# Designing a nanobody against an SH3b domain-containing protein

## The target surface and the starting design

The binder covers a face of the target made from short strands and the loops beside them. Much of this surface is small and polar, with many exposed backbone groups and a few greasy or aromatic side chains among them. The target is an SH3b domain-containing protein from Pseudonocardiaceae, and the sequence used may be one domain of it.

Target sequence: MKFSYRAVTAGFAVLLSAGALVAGSATASAQEPGTGASPEAGTSLACPDHRWSNHDGRTGRFFKSNSVNIRTGPSTGCTSLGHGQKSHRVRLNCWKHGVGGTWSHVQDLTTGVRGWVKNSLLVGGGANKRC

The binder is a nanobody, a single antibody domain whose three variable loops (CDR1, CDR2 and CDR3) sit on a conserved framework. Residues are numbered sequentially along each chain.

Starting design: QVQLQESGGGLVQPGGSLRLSCAASGSNLDGYHLGWYRQAPGKQRELVAAIYSGGSTSYADSVKGRFTISRDNAKNTVYLQMNSLKPEDTAVYYCTAVGPFSYLLYWGQGTQVTVSS

Folding the sequences together gives this model.
Amino acid sequence: MKFSYRAVTAGFAVLLSAGALVAGSATASAQEPGTGASPEAGTSLACPDHRWSNHDGRTGRFFKSNSVNIRTGPSTGCTSLGHGQKSHRVRLNCWKHGVGGTWSHVQDLTTGVRGWVKNSLLVGGGANKRC
Amino acid sequence: QVQLQESGGGLVQPGGSLRLSCAASGSNLDGYHLGWYRQAPGKQRELVAAIYSGGSTSYADSVKGRFTISRDNAKNTVYLQMNSLKPEDTAVYYCTAVGPFSYLLYWGQGTQVTVSS
């Protein structure tokens, strides 16, 4: 399913206060909780723009360690969607500046989880094409 | 829309065990990545265990060997078996679901686990 680069960008609707939606960042909704008891306040400011494109495309084993968090955006303040493992096959999509350095958007081909990983946790420093 | 309800939390002595349950309604969990997160006072919420749509599982290093995530599709329920509990496992535990095309994480309301003498 090759459109995944763009489909994630379609989130919206949670219009909370405001601003959230205005961000129109299409995938912003993907990080927001769907039920009430979410402590999301820190994630919107600590979880910057997470738009991505599949510009690199290399696949291989790219996690340097086990239990690497794959996050909704390029910051440790973003929610983890799952763990990457050294044995997993990974597609590298693109990189950008985030909180604390550079981050790559990846797809874990073993689990199907897509998200952001700090480049220091990726073999070779992560993706080689900018988002 | 998915609604999630956790249960099974409580007070337990160090070394004890608890089993958390998370029942889903509104939709079938098949095809979702499911997770258990925890948040201790003053700390960031962390992913402690996940079971992915393909059936594989993962765990944070701090709980490996002690916690086991599982799912029962017939009951539309995900479980966290927590063994050898330690005081540092004290937290509110949340279950989550992320659909294959969803841009939302669905969260339960949380269940308190307290590990204390």

In the starting model, the binder's Tyr52, in CDR2, packs on the target's Gly82, Thr111 and Val113, and hydrogen-bonds to the backbone of His83. Ser58, also in CDR2, hydrogen-bonds to His83 and packs on it. The framework contributes as well: Tyr37 and Trp107 pack on Thr79, Leu47 packs on Ser80, Gly82 and His83, and Lys64 hydrogen-bonds to Ser67. From CDR3, Leu104 packs on Glu32 and Leu105 on Leu81.

All structures here are computed, and every verdict on binding is likewise a forecast, drawn from how the modelled interface scores and not from any measurement. Each candidate changes the working design, meaning the best design so far, and replaces it only if it ranks higher.

## 1. N28I and H33N

The first candidate makes two swaps in CDR1. Asn28 has no lasting contact with the target, while His33 lies lightly against the target's Thr111, Gly112 and Val113. N28I replaces a polar side chain with a greasy one, and H33N replaces an aromatic ring with a smaller polar group.

The pair is predicted to weaken binding greatly, so the starting design remains the working design. The model no longer places the binder reliably, which leaves no new contacts to interpret. Losing the histidine ring may matter, but the two swaps arrive together and cannot be separated here.

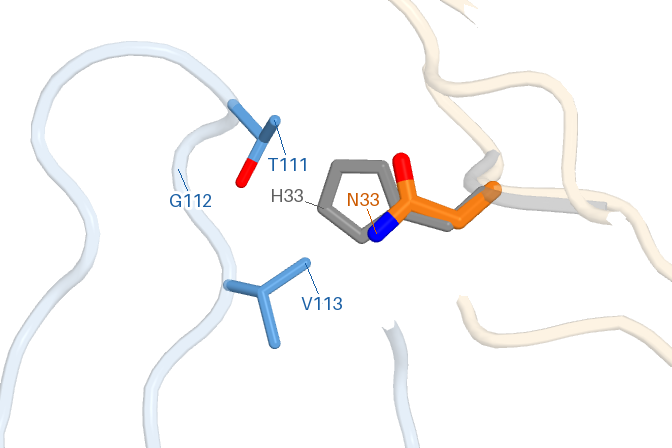
Close-up of H33N, with the old side chain in gray, the new one in orange and the target's Thr111, Gly112 and Val113 in blue. In every panel, a dashed line is a polar contact in that particular model; some don't hold up in repeat predictions, and the text doesn't count them.

## 2. V98L

Val98 sits at the start of CDR3 and makes no steady contact with the target. V98L keeps the side chain greasy but makes it slightly larger.

This candidate far outperforms the starting design in silico and becomes the working design. Leu98 now packs on the target's Leu81. The modelled pose also shifts, and the binder's Gln44 gains packing on Gly77. A likely reason for the gain is that the larger hydrophobic side chain can bury itself against Leu81, where valine finds no steady partner.

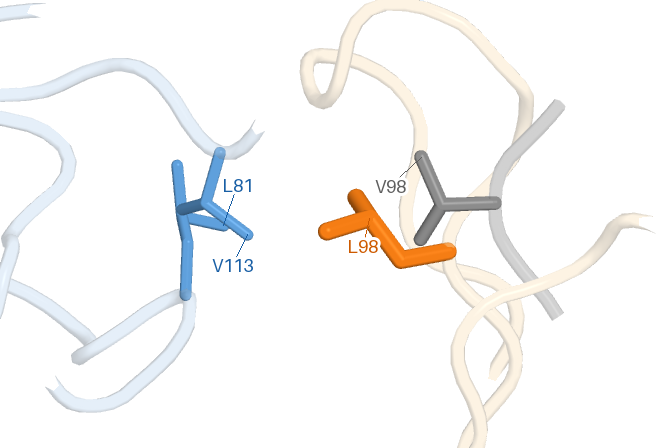
Close-up of V98L, with the target's Leu81 and Val113.

## 3. H33N

Here H33N is tried alone on the new working design. In this model His33, in CDR1, hydrogen-bonds to the backbone of the target's Thr111.

The result is a large predicted loss, and the working design stands. Again the binder has no dependable placement, so the fate of the hydrogen bond cannot be read directly. Asparagine is also polar, so polarity alone does not seem to be enough; the size or aromatic character of histidine probably matters.

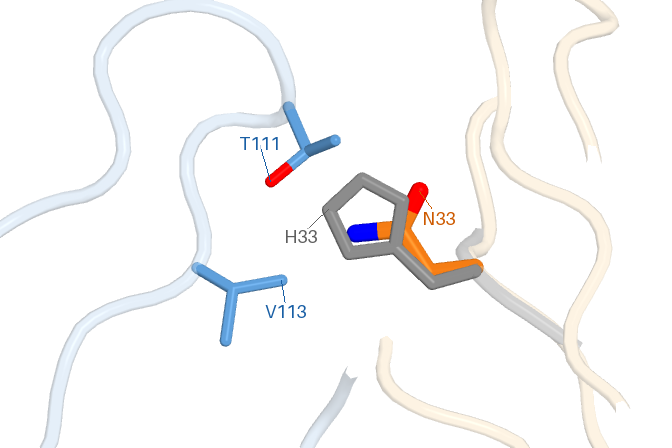
Close-up of H33N, with the target's Thr111 and Val113.

## 4. P100A and F101Y

Two neighbouring swaps fall in the middle of CDR3. Neither Pro100 nor Phe101 holds a steady contact with the target. P100A removes a rigid ring, and F101Y adds a hydroxyl to an aromatic side chain.

The candidate ranks higher than the working design, by a clear but not dramatic margin, and both swaps are carried forward. Ala100 and Tyr101 still make no steady contact. The pose shifts, and Gln44 loses its packing on Gly77. The listed contacts therefore do not explain the gain, and nothing shows which swap deserves the credit.

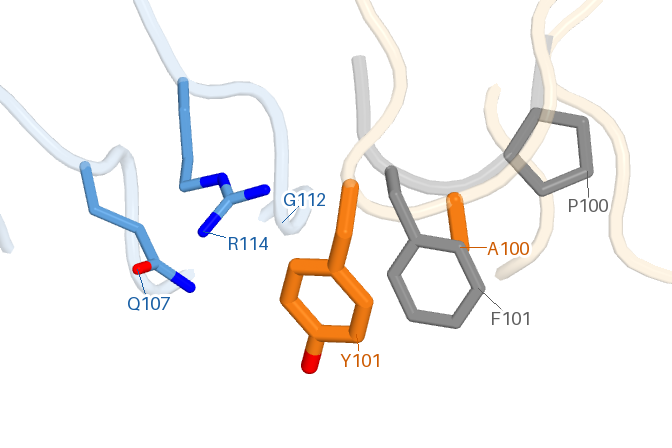
Close-up of P100A and F101Y, with the target's Gln107, Gly112 and Arg114.

## 5. T57Q and L98W

This candidate combines a CDR2 swap with one in CDR3. Thr57 has no steady contact with the target, whereas Leu98 packs on Leu81. T57Q introduces a longer polar side chain, and L98W a much bulkier aromatic one.

Together they weaken the modelled interaction severely, and the working design is unchanged. Trp98 still packs on Leu81, and Gln57 touches nothing steadily, but the pose moves. Tyr52 exchanges its hydrogen bond to the backbone of His83 for one to the backbone of Leu81 and no longer packs on Gly82. Leu47 loses Ser80, while Asp61 gains a hydrogen bond to Ser67. The bulk of tryptophan may force this rearrangement, though T57Q could contribute.

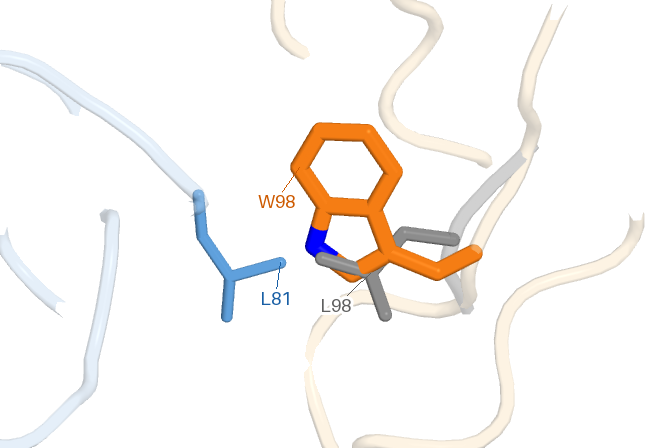
Close-up of L98W, with the target's Leu81.

## 6. Y52S and S56T

Both swaps lie in CDR2. Tyr52 packs on the target's Gly82, Thr111 and Val113 and hydrogen-bonds to the backbone of His83; Ser56 only grazes Thr111. Y52S takes away a large aromatic side chain, while S56T adds a methyl group.

The candidate ranks far lower than the working design, which is kept. No reliable pose emerges. Serine is too small to replace the tyrosine's broad packing, a plausible cause of the loss, but S56T has not been tested separately.

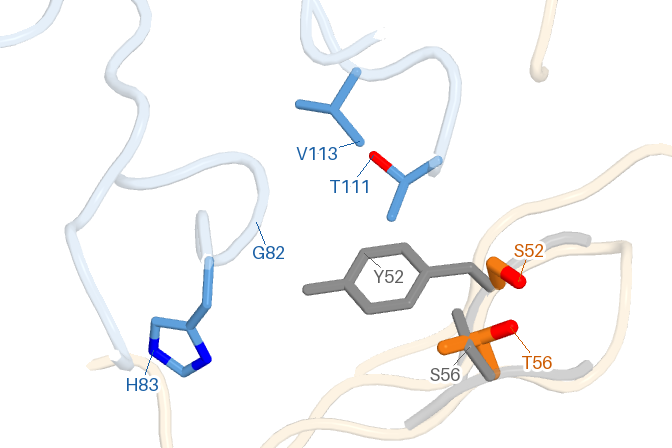
Close-up of Y52S and S56T, with the target's Gly82, His83, Thr111 and Val113.

## 7. Y101R and S102G

Attention returns to the middle of CDR3, where Tyr101 and Ser102 both lack steady contacts with the target. Y101R exchanges an aromatic side chain for a positively charged one, and S102G removes a small polar side chain.

A large predicted loss follows, and neither swap is retained. The model cannot settle on a placement for the binder. Since neither original residue has a steady contact to lose, the contacts give no explanation, and the two effects remain entangled.

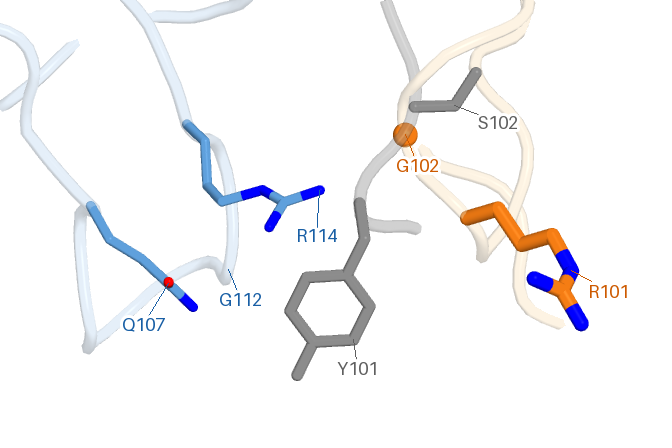
Close-up of Y101R and S102G, with the target's Gln107, Gly112 and Arg114.

## 8. Y52S

Y52S now appears without a companion. The tyrosine it removes from CDR2 has the same contacts as before: packing on the target's Gly82, Thr111 and Val113, plus a hydrogen bond to the backbone of His83.

On its own, the swap is predicted to weaken binding greatly, and the working design keeps its tyrosine. Once more the pose is not trustworthy. The single change is thus enough for a large predicted loss, probably because serine lacks the aromatic surface that spans these target residues.

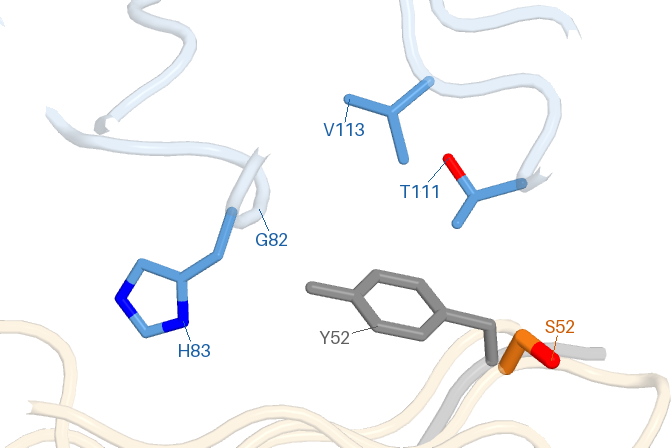
Close-up of Y52S, with the target's Gly82, His83, Thr111 and Val113.

## 9. L104V

Leu104 sits near the end of CDR3. It packs on the target's Glu32 in the starting model but has no steady contact in the working design. L104V is a conservative swap, trimming a greasy side chain slightly.

Conservative or not, it underperforms in silico by a wide margin and is set aside. The binder loses its confident placement. With no steady contact at stake, the interface does not explain the result; a role in supporting the loop is possible but unproven.

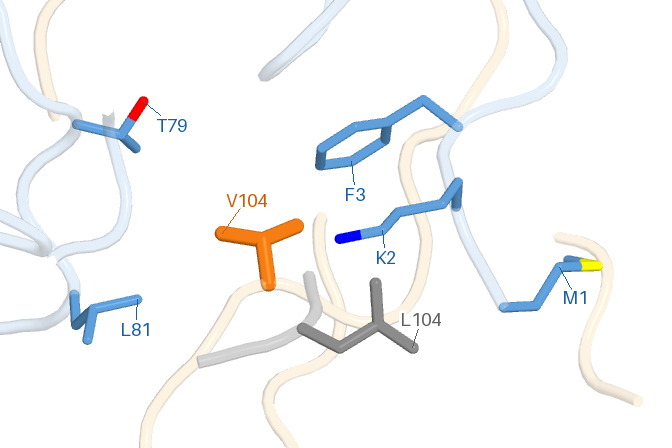
Close-up of L104V, with the target's Met1, Lys2, Phe3, Thr79 and Leu81.

## 10. L98I and L105Y

Two CDR3 leucines change together. Leu98 packs on the target's Leu81, and Leu105 makes light contact with Thr79 and Leu81. L98I alters the shape of a greasy side chain without altering its size, whereas L105Y brings in a larger aromatic ring with a hydroxyl.

The modelled interaction becomes much weaker, and the working design holds its place. Ile98 still packs on Leu81, but Tyr105 now packs on Pro33 and the pose shifts. The larger ring at position 105 may pull the loop towards a different patch, although L98I cannot be ruled out as a cause.

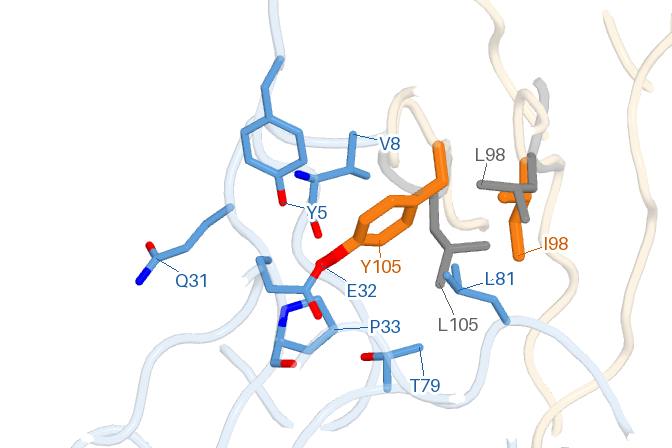
Close-up of L98I and L105Y, with the target's Tyr5, Val8, Gln31, Glu32, Pro33, Thr79 and Leu81.

## 11. L105S

This candidate alters position 105 alone. Leu105, in CDR3, rests lightly on the target's Thr79 and Leu81, and L105S replaces it with a small polar residue.

The swap brings a plain predicted loss, so leucine stays. Ser105 has only slight contact with Thr27 and Ala28, in a shifted pose. The likely reason is the loss of hydrophobic surface near Leu81.

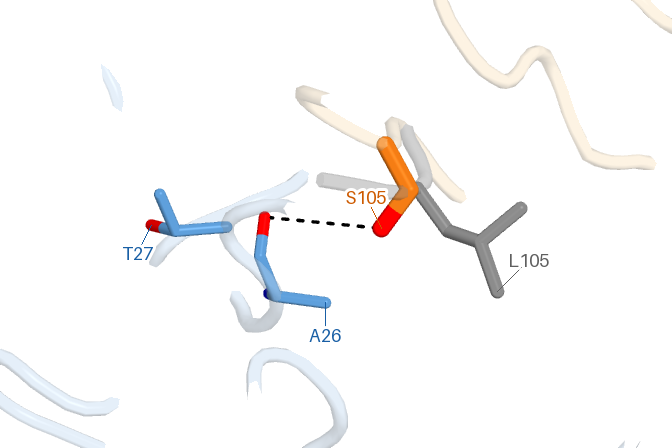
Close-up of L105S, with the target's Ala26 and Thr27.

## 12. L98D and S102G

Leu98 packs on the target's Leu81, while Ser102 has no steady contact; both belong to CDR3. L98D puts a negative charge where a greasy side chain was, and S102G removes a small side chain.

The pair ranks far below the working design, which continues unchanged. No dependable pose is found. An acidic group is a poor match for the greasy Leu81, which may account for much of the loss, but S102G is present too.

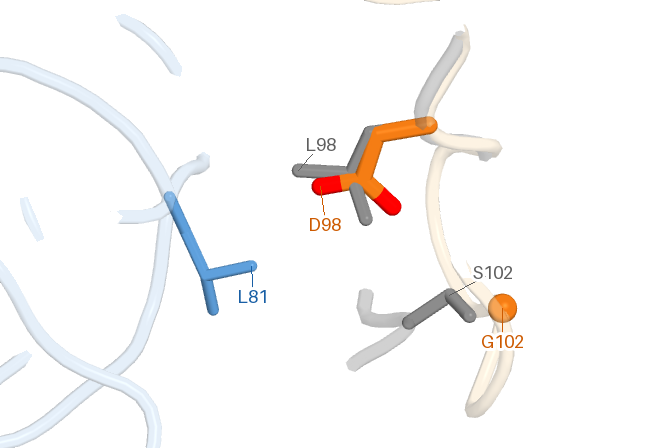
Close-up of L98D and S102G, with the target's Leu81.

## 13. Y52K and L98D

One swap falls in CDR2 and the other in CDR3. Tyr52 packs on the target's Gly82, Thr111 and Val113 and hydrogen-bonds to the backbone of His83; Leu98 packs on Leu81. Y52K and L98D replace these side chains with a positive and a negative charge.

Binding is predicted to weaken greatly, and both original residues remain. The model offers no trustworthy placement. Two uncharged packing side chains have given way to charged ones, a probable cause, though their shares cannot be divided.

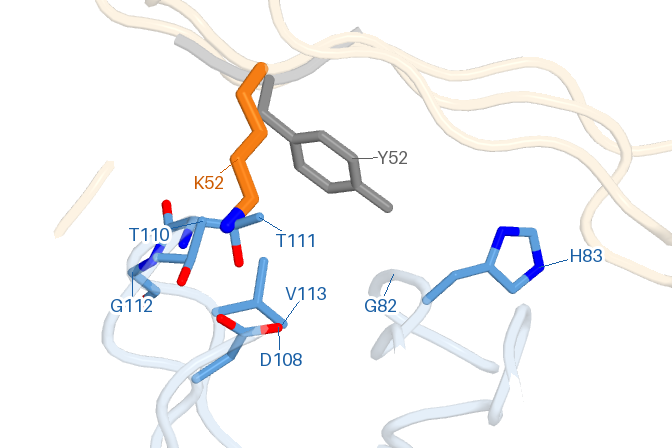
Close-up of Y52K, with the target's Gly82, His83, Asp108, Thr110, Thr111, Gly112 and Val113.

## 14. L34N and G54N

Leu34 in CDR1 and Gly54 in CDR2 both lack steady contacts with the target. L34N exchanges a greasy side chain for a polar one, and G54N gives a bare position a polar side chain.

The candidate shows a clear predicted gain and becomes the working design. Asn54 now hydrogen-bonds to the backbone of the target's Thr110, while Asn34 still makes no steady contact, and the pose shifts. The new hydrogen bond offers a plausible reason, but L34N has not been isolated.

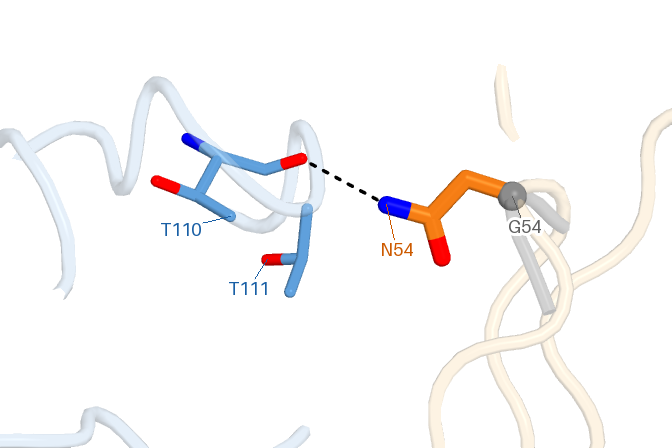
Close-up of G54N, with the target's Thr110 and Thr111.

## 15. S58A and L104Y

Ser58, in CDR2, hydrogen-bonds to the target's His83 and packs on it. Leu104, in CDR3, now lies lightly against Ala28. S58A removes a hydroxyl, and L104Y introduces a larger aromatic side chain.

In silico the candidate falls far short of the working design, which is retained. Its pose is unreliable. Alanine cannot supply the side-chain hydrogen bond to His83, a possible cause, yet the bulkier Tyr104 may be equally to blame.

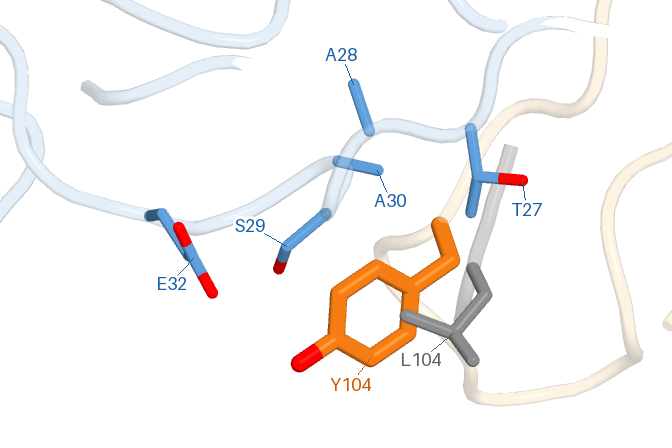
Close-up of L104Y, with the target's Thr27, Ala28, Ser29, Ala30 and Glu32.

## 16. S58N

Position 58 is now changed alone. Ser58 still hydrogen-bonds to the target's His83 and packs on it, and S58N offers a larger polar side chain.

Despite keeping its polarity, the candidate ranks far lower, and serine is kept. Asn58 packs on His83 and hydrogen-bonds to its backbone and to Gln85. Elsewhere, the shifted pose costs Leu47 its packing on Ser80, and Tyr59 and Lys64 their hydrogen bonds to Ser67, though Asp61 gains one there. The extra size of asparagine may disturb the surrounding fit more than its new bonds repay.

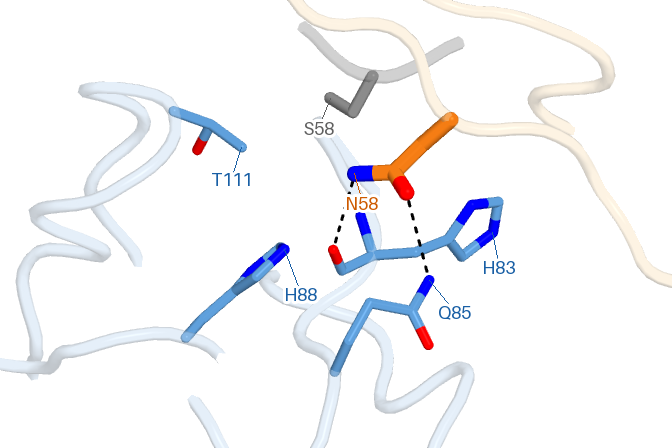
Close-up of S58N, with the target's His83, Gln85, His88 and Thr111.

## The final design

The overall best is the candidate from section 14, which carries V98L, P100A, F101Y, L34N and G54N. It is predicted to bind far more strongly than the starting design.

Final design: QVQLQESGGGLVQPGGSLRLSCAASGSNLDGYHNGWYRQAPGKQRELVAAIYSNGSTSYADSVKGRFTISRDNAKNTVYLQMNSLKPEDTAVYYCTALGAYSYLLYWGQGTQVTVSS

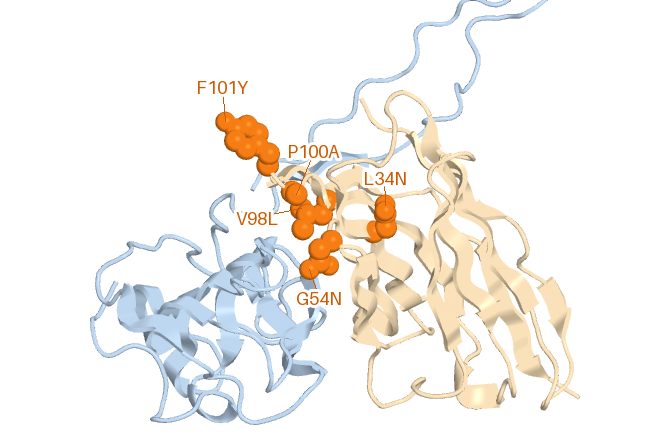
The whole final complex, with the target in pale blue, the binder in pale orange and the side chains that differ from the start as orange spheres.

## What this target wants from a binder

The predictions favor an aromatic anchor at position 52, where tyrosine packs on the target's Gly82, Thr111 and Val113 and hydrogen-bonds to the backbone of His83. Serine alone brings a large predicted loss, and lysine fares no better in a paired candidate. Position 58 favors a small side chain that can hydrogen-bond to His83: asparagine is predicted to be much worse, as is alanine when paired with L104Y. Histidine is favored over asparagine at position 33, near Thr111 and Val113.

Around Leu81, the predictions favor leucine at position 98. Valine ranks lower, and tryptophan, isoleucine and aspartate all appear in losing pairs, so their individual costs remain uncertain. Leucine also suits position 105 better than serine, and position 104 better than valine, though contacts do not explain the latter. Asparagine at position 54 may help by reaching the backbone of Thr110, with the caveat that it arrives alongside L34N.

The framework supports these loops through Tyr37, Leu47 and Trp107 around Thr79 to His83, and through Lys64 at Ser67. In the final model Tyr103 adds packing on Ala30, Leu81 and Arg114 and a hydrogen bond to the backbone of Arg114; none of these five positions is tested by a swap. What the predictions advise against most clearly is shrinking the aromatic anchor at 52 or enlarging Ser58. Charge at positions 52, 98 or 101 also looks unpromising, but only from paired swaps. Positions without steady contacts still deserve care, since changes there can shift the predicted ranking either way.